Biochemist: The target is a bacterial lipoyl-binding domain-containing protein: MSVTVLVKLPKLGLTMQEGELVDWLVSDGDTVEAGQPIYLLGTDKVEHEIDSPAAGTIRLIGEVETKYQVGDVLAKIAPA
The starting nanobody, numbered sequentially along the chain, is: EVQLVESGGGLVQAGGSLRLSCVASGIDIEDDTLAWYRQPPGNERDWVATIQGGNTLYADSVKGRFTVSRDNAKNTLYLQMNSLEPEDTATYYCWDFAYQIWGQGTLVTVSS

The predicted pose of the binder on its target:
């Protein structure tokens, strides 16, 4: 039975509440590896590459240049 | 104040077992996506296992030999490593995706 791993917006600082999805570094339907950079997260003055938490087929949910809250689901990964 | 601390590494003979621990402080790991990575000497950091909720995922090279688990009461992530091989020699790191933090690492050396 397939399992889905959720890719959520991380909390990069203890007081952080939101961040911007600046760009996707992969395409919808791509096969990704765990630890592979998959999107660029913008905070205050810095951009961070966010790595995939799992290997598998990624489905993109979040829209670029859009602000999301910590914990919002930005993608789903279906492991092989 | 927020940190992950790995322990349990050491020297073990091939075929042996070790259990690694990763104790979190300053955060609650209960609902977090947590992972183990390892860095063999002179090589890049490789993914080993991920746990999210009740779901566990493993790299092909460790399936059937390694088991990731967590104890929410102790705020601790574990990696049970069985049937160890020399190729498992590496510094093992825990990682919390929710906070994007790494531990300091614990060295596992598997001798022939």
């Amino acid at each position: 039975m397939s399992v889905t791993v959720l890719v959520k917006l991380p909390k990069l600082g203890l007081t952080m509440q939101e961040g911007e999805l600046v760009d996707w570094l992969v395409s919808d339907g791509d096969t990704v590896e765990a630890g592979q950079p998959i999107y660029l997260l913008g905070t205050d003055k810095v951009e961070h590459e966010i790595d995939s938490p799992a290997a598998g087929t990624i489905r993109l949910i979040g829209e670029v240049e859009t602000k999301y809250q910590v914990g919002d689901v930005l993608a789903k990964i279906a492991p092989a | 104040e927020v940190q992950l601390v790995e322990s349990g590494g050491g020297l073990v003979q091939a075929g042996g077992s070790l259990r690694l621990s990763c104790v979190a402080s300053g955060i609650d790991i209960e609902d977090d996506t947590l992972a183990w990575y390892r860095q063999p000497p002179g090589n890049e950091r490789d993914w080993v296992a991920t746990i999210q909720g009740g779901n566990t995922l493993y790299a092909d090279s460790v399936k059937g030999r390694f088991t990731v688990s967590r104890d929410n009461a102790k705020n601790t992530l574990y990696l049970q490593m069985n049937s160890l091989e020399p190729e498992d020699t590496a510094t093992y790191y825990c990682w919390d995706f929710a906070y994007q933090i790494w531990g300091q690492g614990t060295l596992v050396t598997v001798s022939s």

Structural biologist: All structures and binding effects here are computed predictions, not measurements.

Biochemist: The binder's Thr50, in CDR2, hydrogen-bonds to the backbone of target Pro53. Is Thr50 to Tyr better or worse for binding?

Structural biologist: Predicted to be worse, so the starting design remains the baseline. No reliable binding mode emerges. Tyrosine probably reaches too far to reproduce threonine's bond.

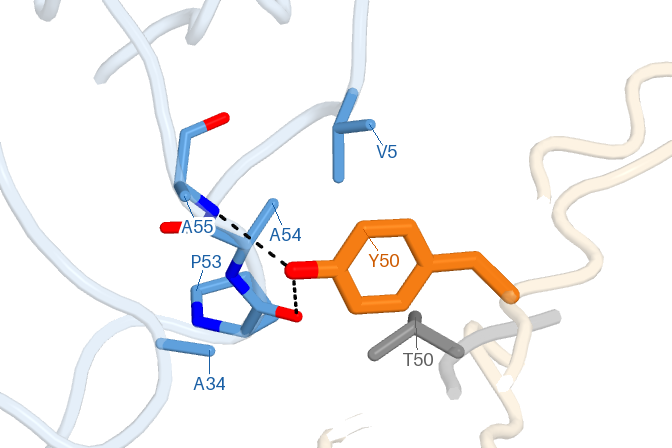
Thr50 to Tyr near target Ala34 and Pro53, with the old side chain gray, the new one orange and target residues blue. In every panel, a dashed line is a polar contact in that particular model; the description keeps to bonds found in a majority of the models.

Biochemist: In CDR3, Phe97 rests against target Lys8, Ile50 and Pro53, and Gln100 against target Pro10 and Leu12. How does Phe97 to Met with Gln100 to Met look?

Structural biologist: Poor; predicted binding deteriorates sharply. The complex becomes too uncertain to read contacts from, and neither substitution can be blamed individually.

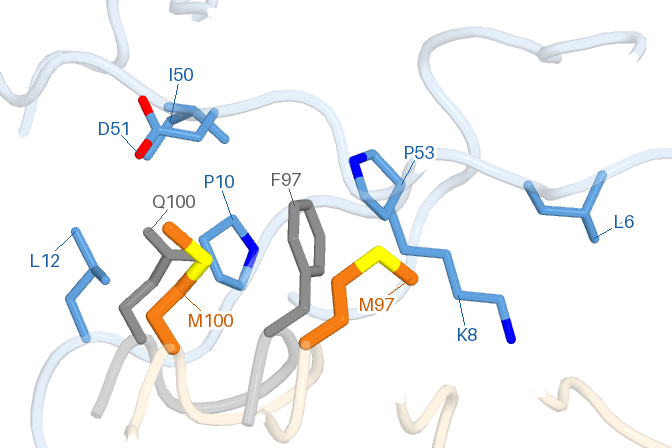
Phe97 to Met and Gln100 to Met near target Lys8, Pro10, Leu12, Ile50 and Pro53.

Biochemist: Gln52, in CDR2, touches target Val5 and Leu6 and hydrogen-bonds to the latter's backbone. Rate Gln52 to Trp for affinity.

Structural biologist: Negative, the prediction says, with no dependable placement of the binder. A rigid indole probably cannot mimic the amide's bond to that strand.

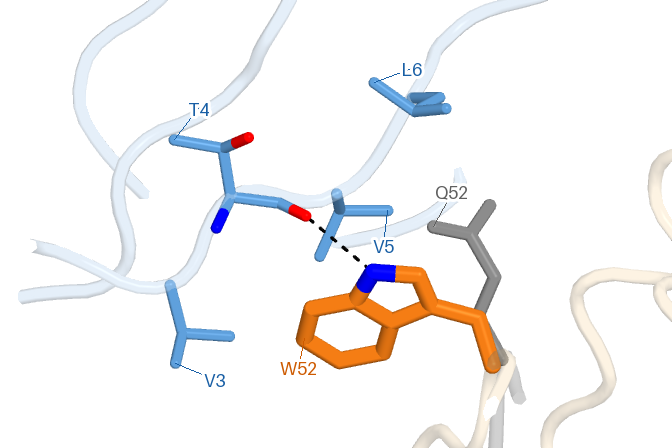
Gln52 to Trp near target Val5 and Leu6.

Biochemist: Tyr99, in CDR3, lies against target Lys11. Any binding benefit from Tyr99 to Arg?

Structural biologist: Yes, a predicted benefit, and Arg99 enters the baseline. It puts a positive charge near the target's positive Lys11, which would ordinarily repel, so the contacts don't explain the gain.

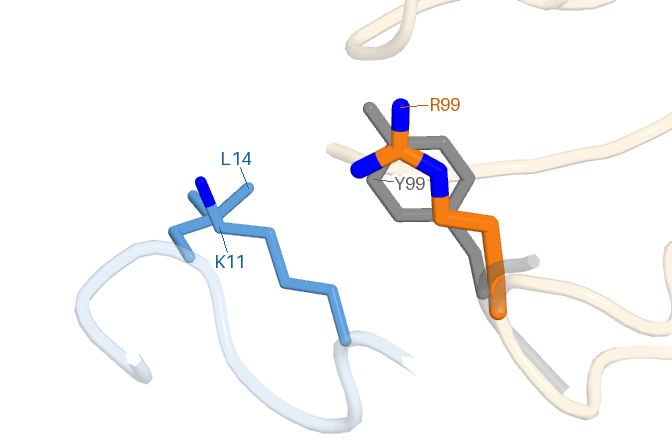
Tyr99 to Arg near target Lys11 and Leu14.

Biochemist: Back to Gln52 and its hold on target Val5 and Leu6. Can I order Gln52 to Met without losing binding?

Structural biologist: No, binding is expected to drop steeply, and the binder finds no convincing position. Methionine is about glutamine's size but lacks its amide, suggesting that the hydrogen bond matters more than filling the space.

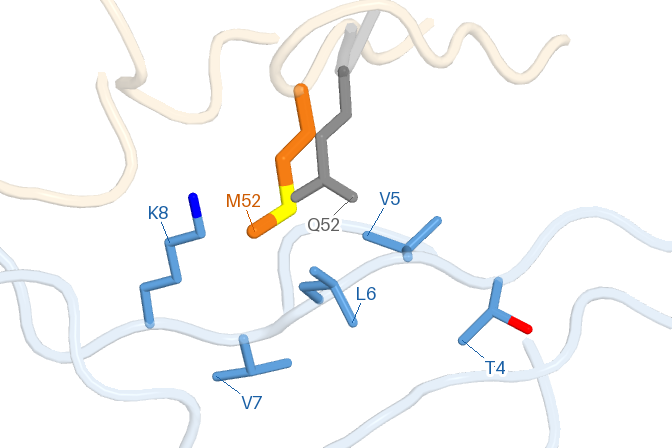
Gln52 to Met near target Val5, Leu6 and Val7.

Biochemist: Gln100 now touches target Pro10, Leu12 and Ile50. Does Gln100 to Val strengthen or weaken the complex?

Structural biologist: It weakens it greatly in the prediction, leaving the arrangement unresolved. Those neighbors are nonpolar, but short, branched valine may lack the reach or shape to fit them.

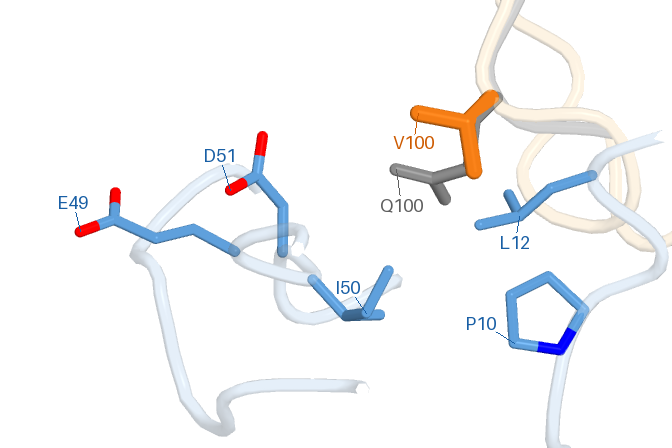
Gln100 to Val near target Pro10, Leu12 and Ile50.

Biochemist: Ala98, in CDR3, shares a backbone-to-backbone hydrogen bond with target Lys11. Tell me how Ala98 to Asp compares with the baseline.

Structural biologist: It binds better, as modelled, so Asp98 is carried forward. It keeps that bond and adds a salt bridge to target Lys8, the likely source of the gain. The binder's Asp31 also bonds to that lysine through its backbone, and Phe97 picks up target Val7.

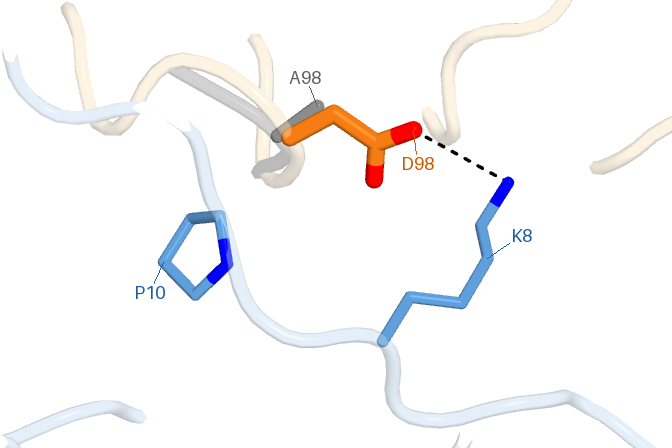
Ala98 to Asp near target Lys8 and Pro10.

Biochemist: So Phe97 sits against target Val7, Ile50 and Pro53. How does Phe97 to Gly look?

Structural biologist: Promising: predicted binding improves, and Gly97 joins the baseline. Glycine only grazes target Pro10, but the binder's Trp95 regains contact with target Pro53, and Arg99 no longer sits close to the charge of target Lys11. Removing the ring may let CDR3 settle more comfortably.

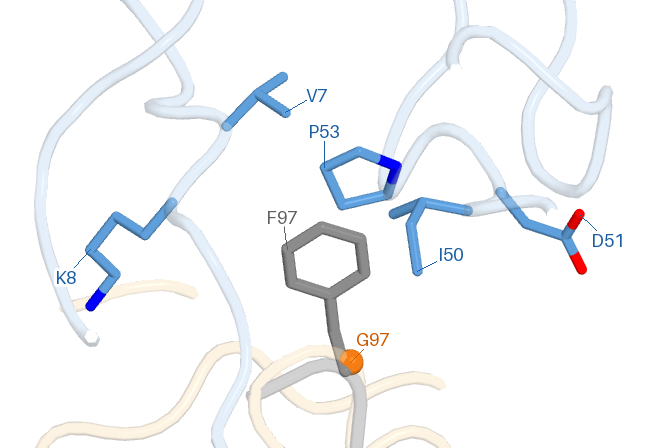
Phe97 to Gly near target Val7, Ile50 and Pro53.

Biochemist: Asp98 pairs with target Lys8 and bonds to the backbone of target Lys11. Positive, negative or null for Asp98 to Tyr?

Structural biologist: Strongly negative, by the prediction. Tyrosine keeps the backbone bond and leans on target Lys11 and Val70, but the salt bridge goes, as does the binder's Asp31 bond to target Lys8. The new packing apparently cannot replace them.

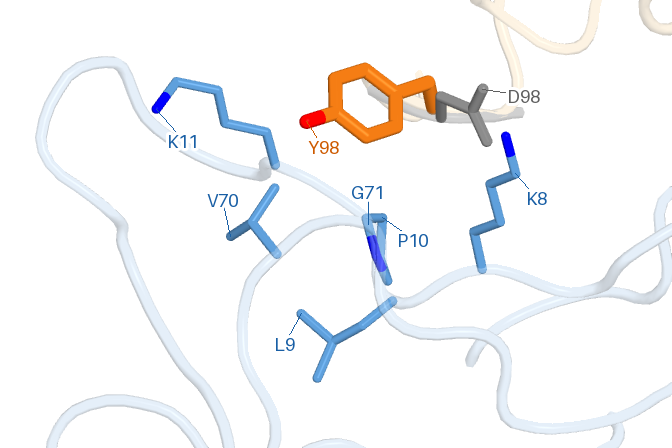
Asp98 to Tyr near target Lys8, Lys11 and Val70.

Biochemist: Starting from the same salt bridge and backbone bond, any benefit from Asp98 to Trp?

Structural biologist: None; it's a large predicted liability, and Asp98 stays. Tryptophan retains the backbone bond and covers target Lys11, Val70 and Gly71, yet both links to target Lys8 vanish again. Charge pairing seems to count for more here than surface covered.

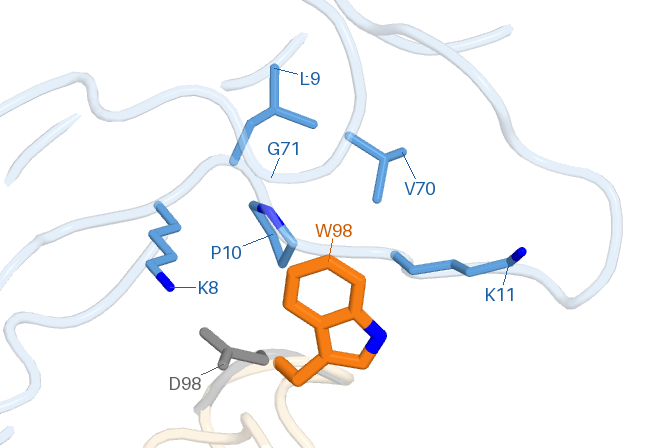
Asp98 to Trp near target Lys8, Lys11, Val70 and Gly71.

Biochemist: Asn55, in CDR2, contacts target Val3. Can I safely order Asn55 to Gly?

Structural biologist: No, predicted binding drops. Glycine hardly reaches that valine, so the lost side-chain contact is the probable cost.

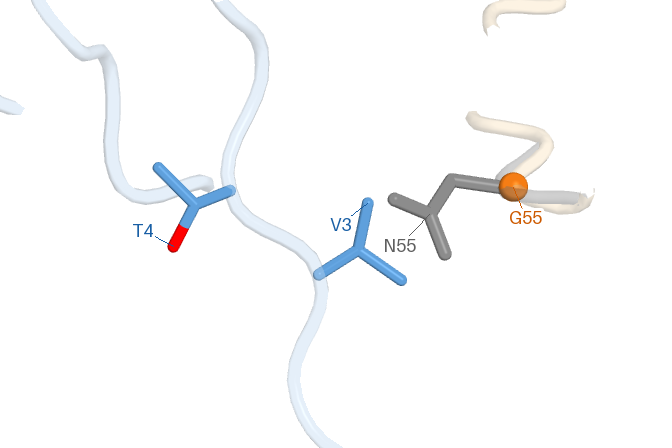
Asn55 to Gly near target Val3 and Thr4.

Biochemist: Asn55 still meets target Val3, while Arg99 only brushes target Pro10, Lys11 and Leu12. Does Asn55 to Leu with Arg99 to Tyr strengthen or weaken the complex?

Structural biologist: It strengthens it in the model, and both enter the baseline. Leu55 spans target Val3 and Val5, a natural hydrophobic match, while the restored Tyr99 lies on target Lys11 again. Either or both could be responsible.

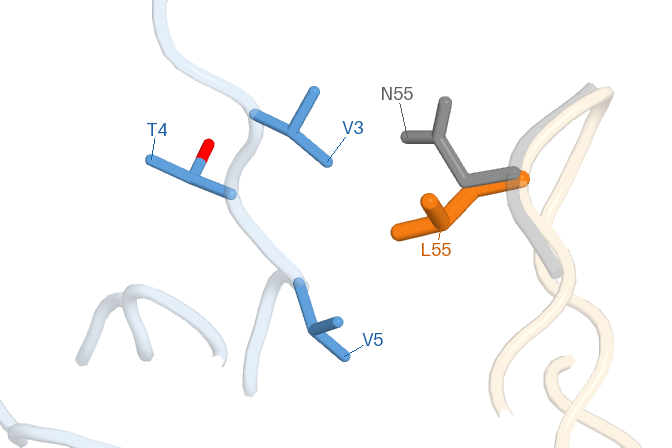
Asn55 to Leu near target Val3, Thr4 and Val5.

Biochemist: With Leu55 on target Val3 and Val5, is Leu55 to Gly better or worse?

Structural biologist: Worse, as computed, so leucine stays. Only a faint touch on target Val3 remains. Glycine has now trailed both asparagine and leucine, suggesting that this spot needs a side chain to cover the strand.

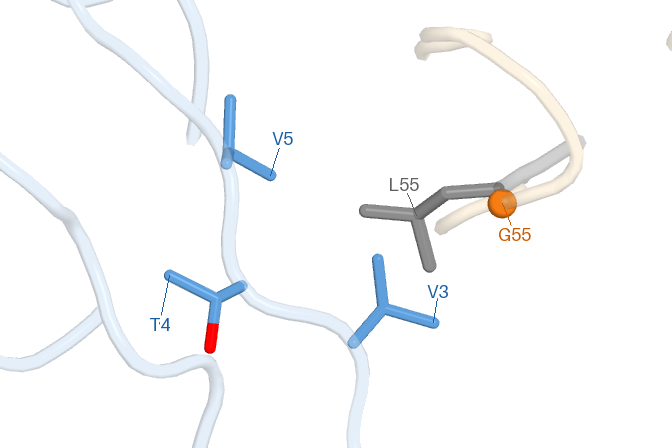
Leu55 to Gly near target Val3 and Val5.

Biochemist: Gln52 still contacts target Val5 and bonds to the backbone of target Leu6. How does Gln52 to Tyr look?

Structural biologist: Poor; modelled binding falls a long way, with no trustworthy structure. Like tryptophan and methionine, tyrosine presumably cannot supply glutamine's hydrogen bond in the same place.

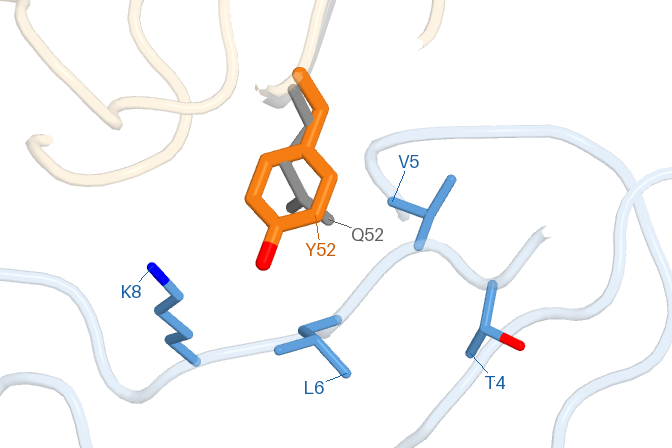
Gln52 to Tyr near target Val5, Leu6 and Lys8.

Biochemist: Ile27, in CDR1, has no consistent contact with the target. Rate Ile27 to Val.

Structural biologist: Null, most likely: predicted binding is about equal, and the baseline keeps isoleucine. Valine makes no lasting contact either, so the missing methylene probably matters little.

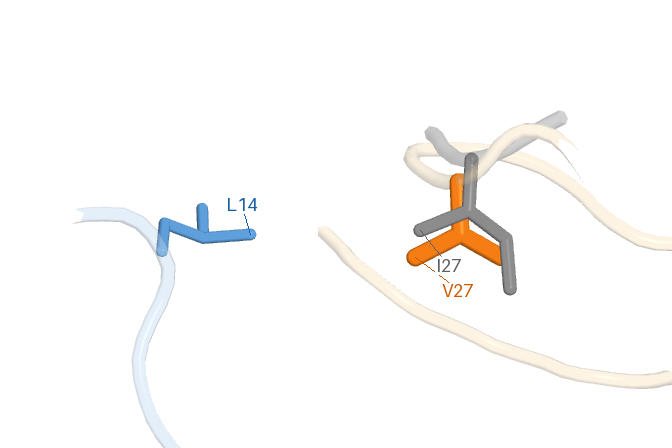
Ile27 to Val, shown with target Leu14.

Biochemist: Leu57, in CDR2, rests on target Pro79. Any benefit from Leu57 to Tyr?

Structural biologist: None; it's predicted to do considerable harm, so Leu57 stays. Tyrosine keeps target Pro79 and reaches target Val3 and Val5, but the binder's Leu55 loses its contact with Val5. The ring may be crowding its neighbor off that patch.

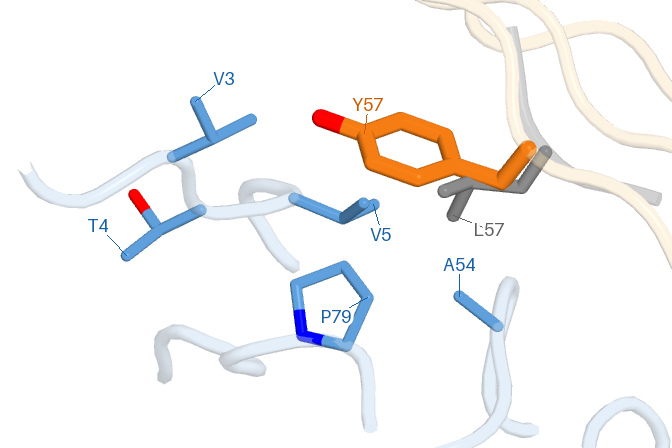
Leu57 to Tyr near target Val3, Val5 and Pro79.

Biochemist: Which design comes out best overall?

Structural biologist: The one carrying Asn55 to Leu, Phe97 to Gly and Ala98 to Asp, with position 99 back at tyrosine. It is predicted to bind far better than the start, with a confidently modelled interface: EVQLVESGGGLVQAGGSLRLSCVASGIDIEDDTLAWYRQPPGNERDWVATIQGGLTLYADSVKGRFTVSRDNAKNTLYLQMNSLEPEDTATYYCWDGDYQIWGQGTLVTVSS

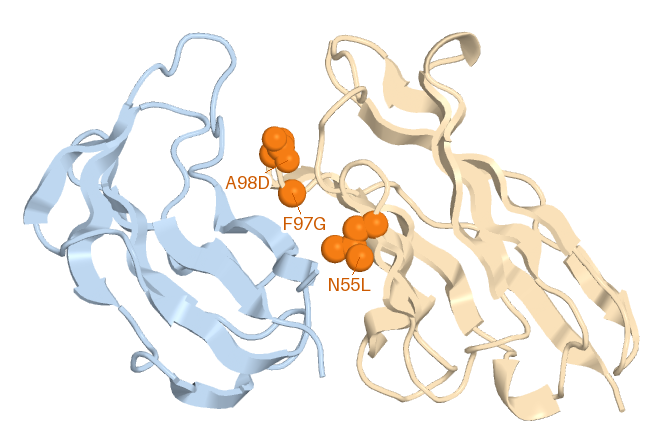
The whole final complex, with the target pale blue, the binder pale orange and side chains that differ from the start as orange spheres.

Biochemist: What does this target want from a binder?

Structural biologist: The predictions favor well-placed polar anchors: binder Asp98 pairing with target Lys8 and bonding to the backbone of target Lys11, Gln52 bonding to the backbone of target Leu6, and Thr50 to that of target Pro53.

Around those, they favor moderate hydrophobic side chains, with binder Leu55 on target Val3 and Val5 and Leu57 on target Pro79. In CDR3, glycine is preferred to phenylalanine at 97, alongside Trp95 on target Pro53 and Gln100 on target Pro10, Leu12 and Ile50. Position 99 is less clear-cut, since arginine and tyrosine each feature in a predicted gain. The framework's Val2, Tyr37 and Trp47 meet target Leu14, Gly35 and Ala34, respectively, though none is varied here.

The predictions argue against aromatic rings at binder positions 50, 52, 57 and 98, methionine at 52, valine at 100 and glycine at 55. Touching more of this target does not make up for displacing a well-matched contact.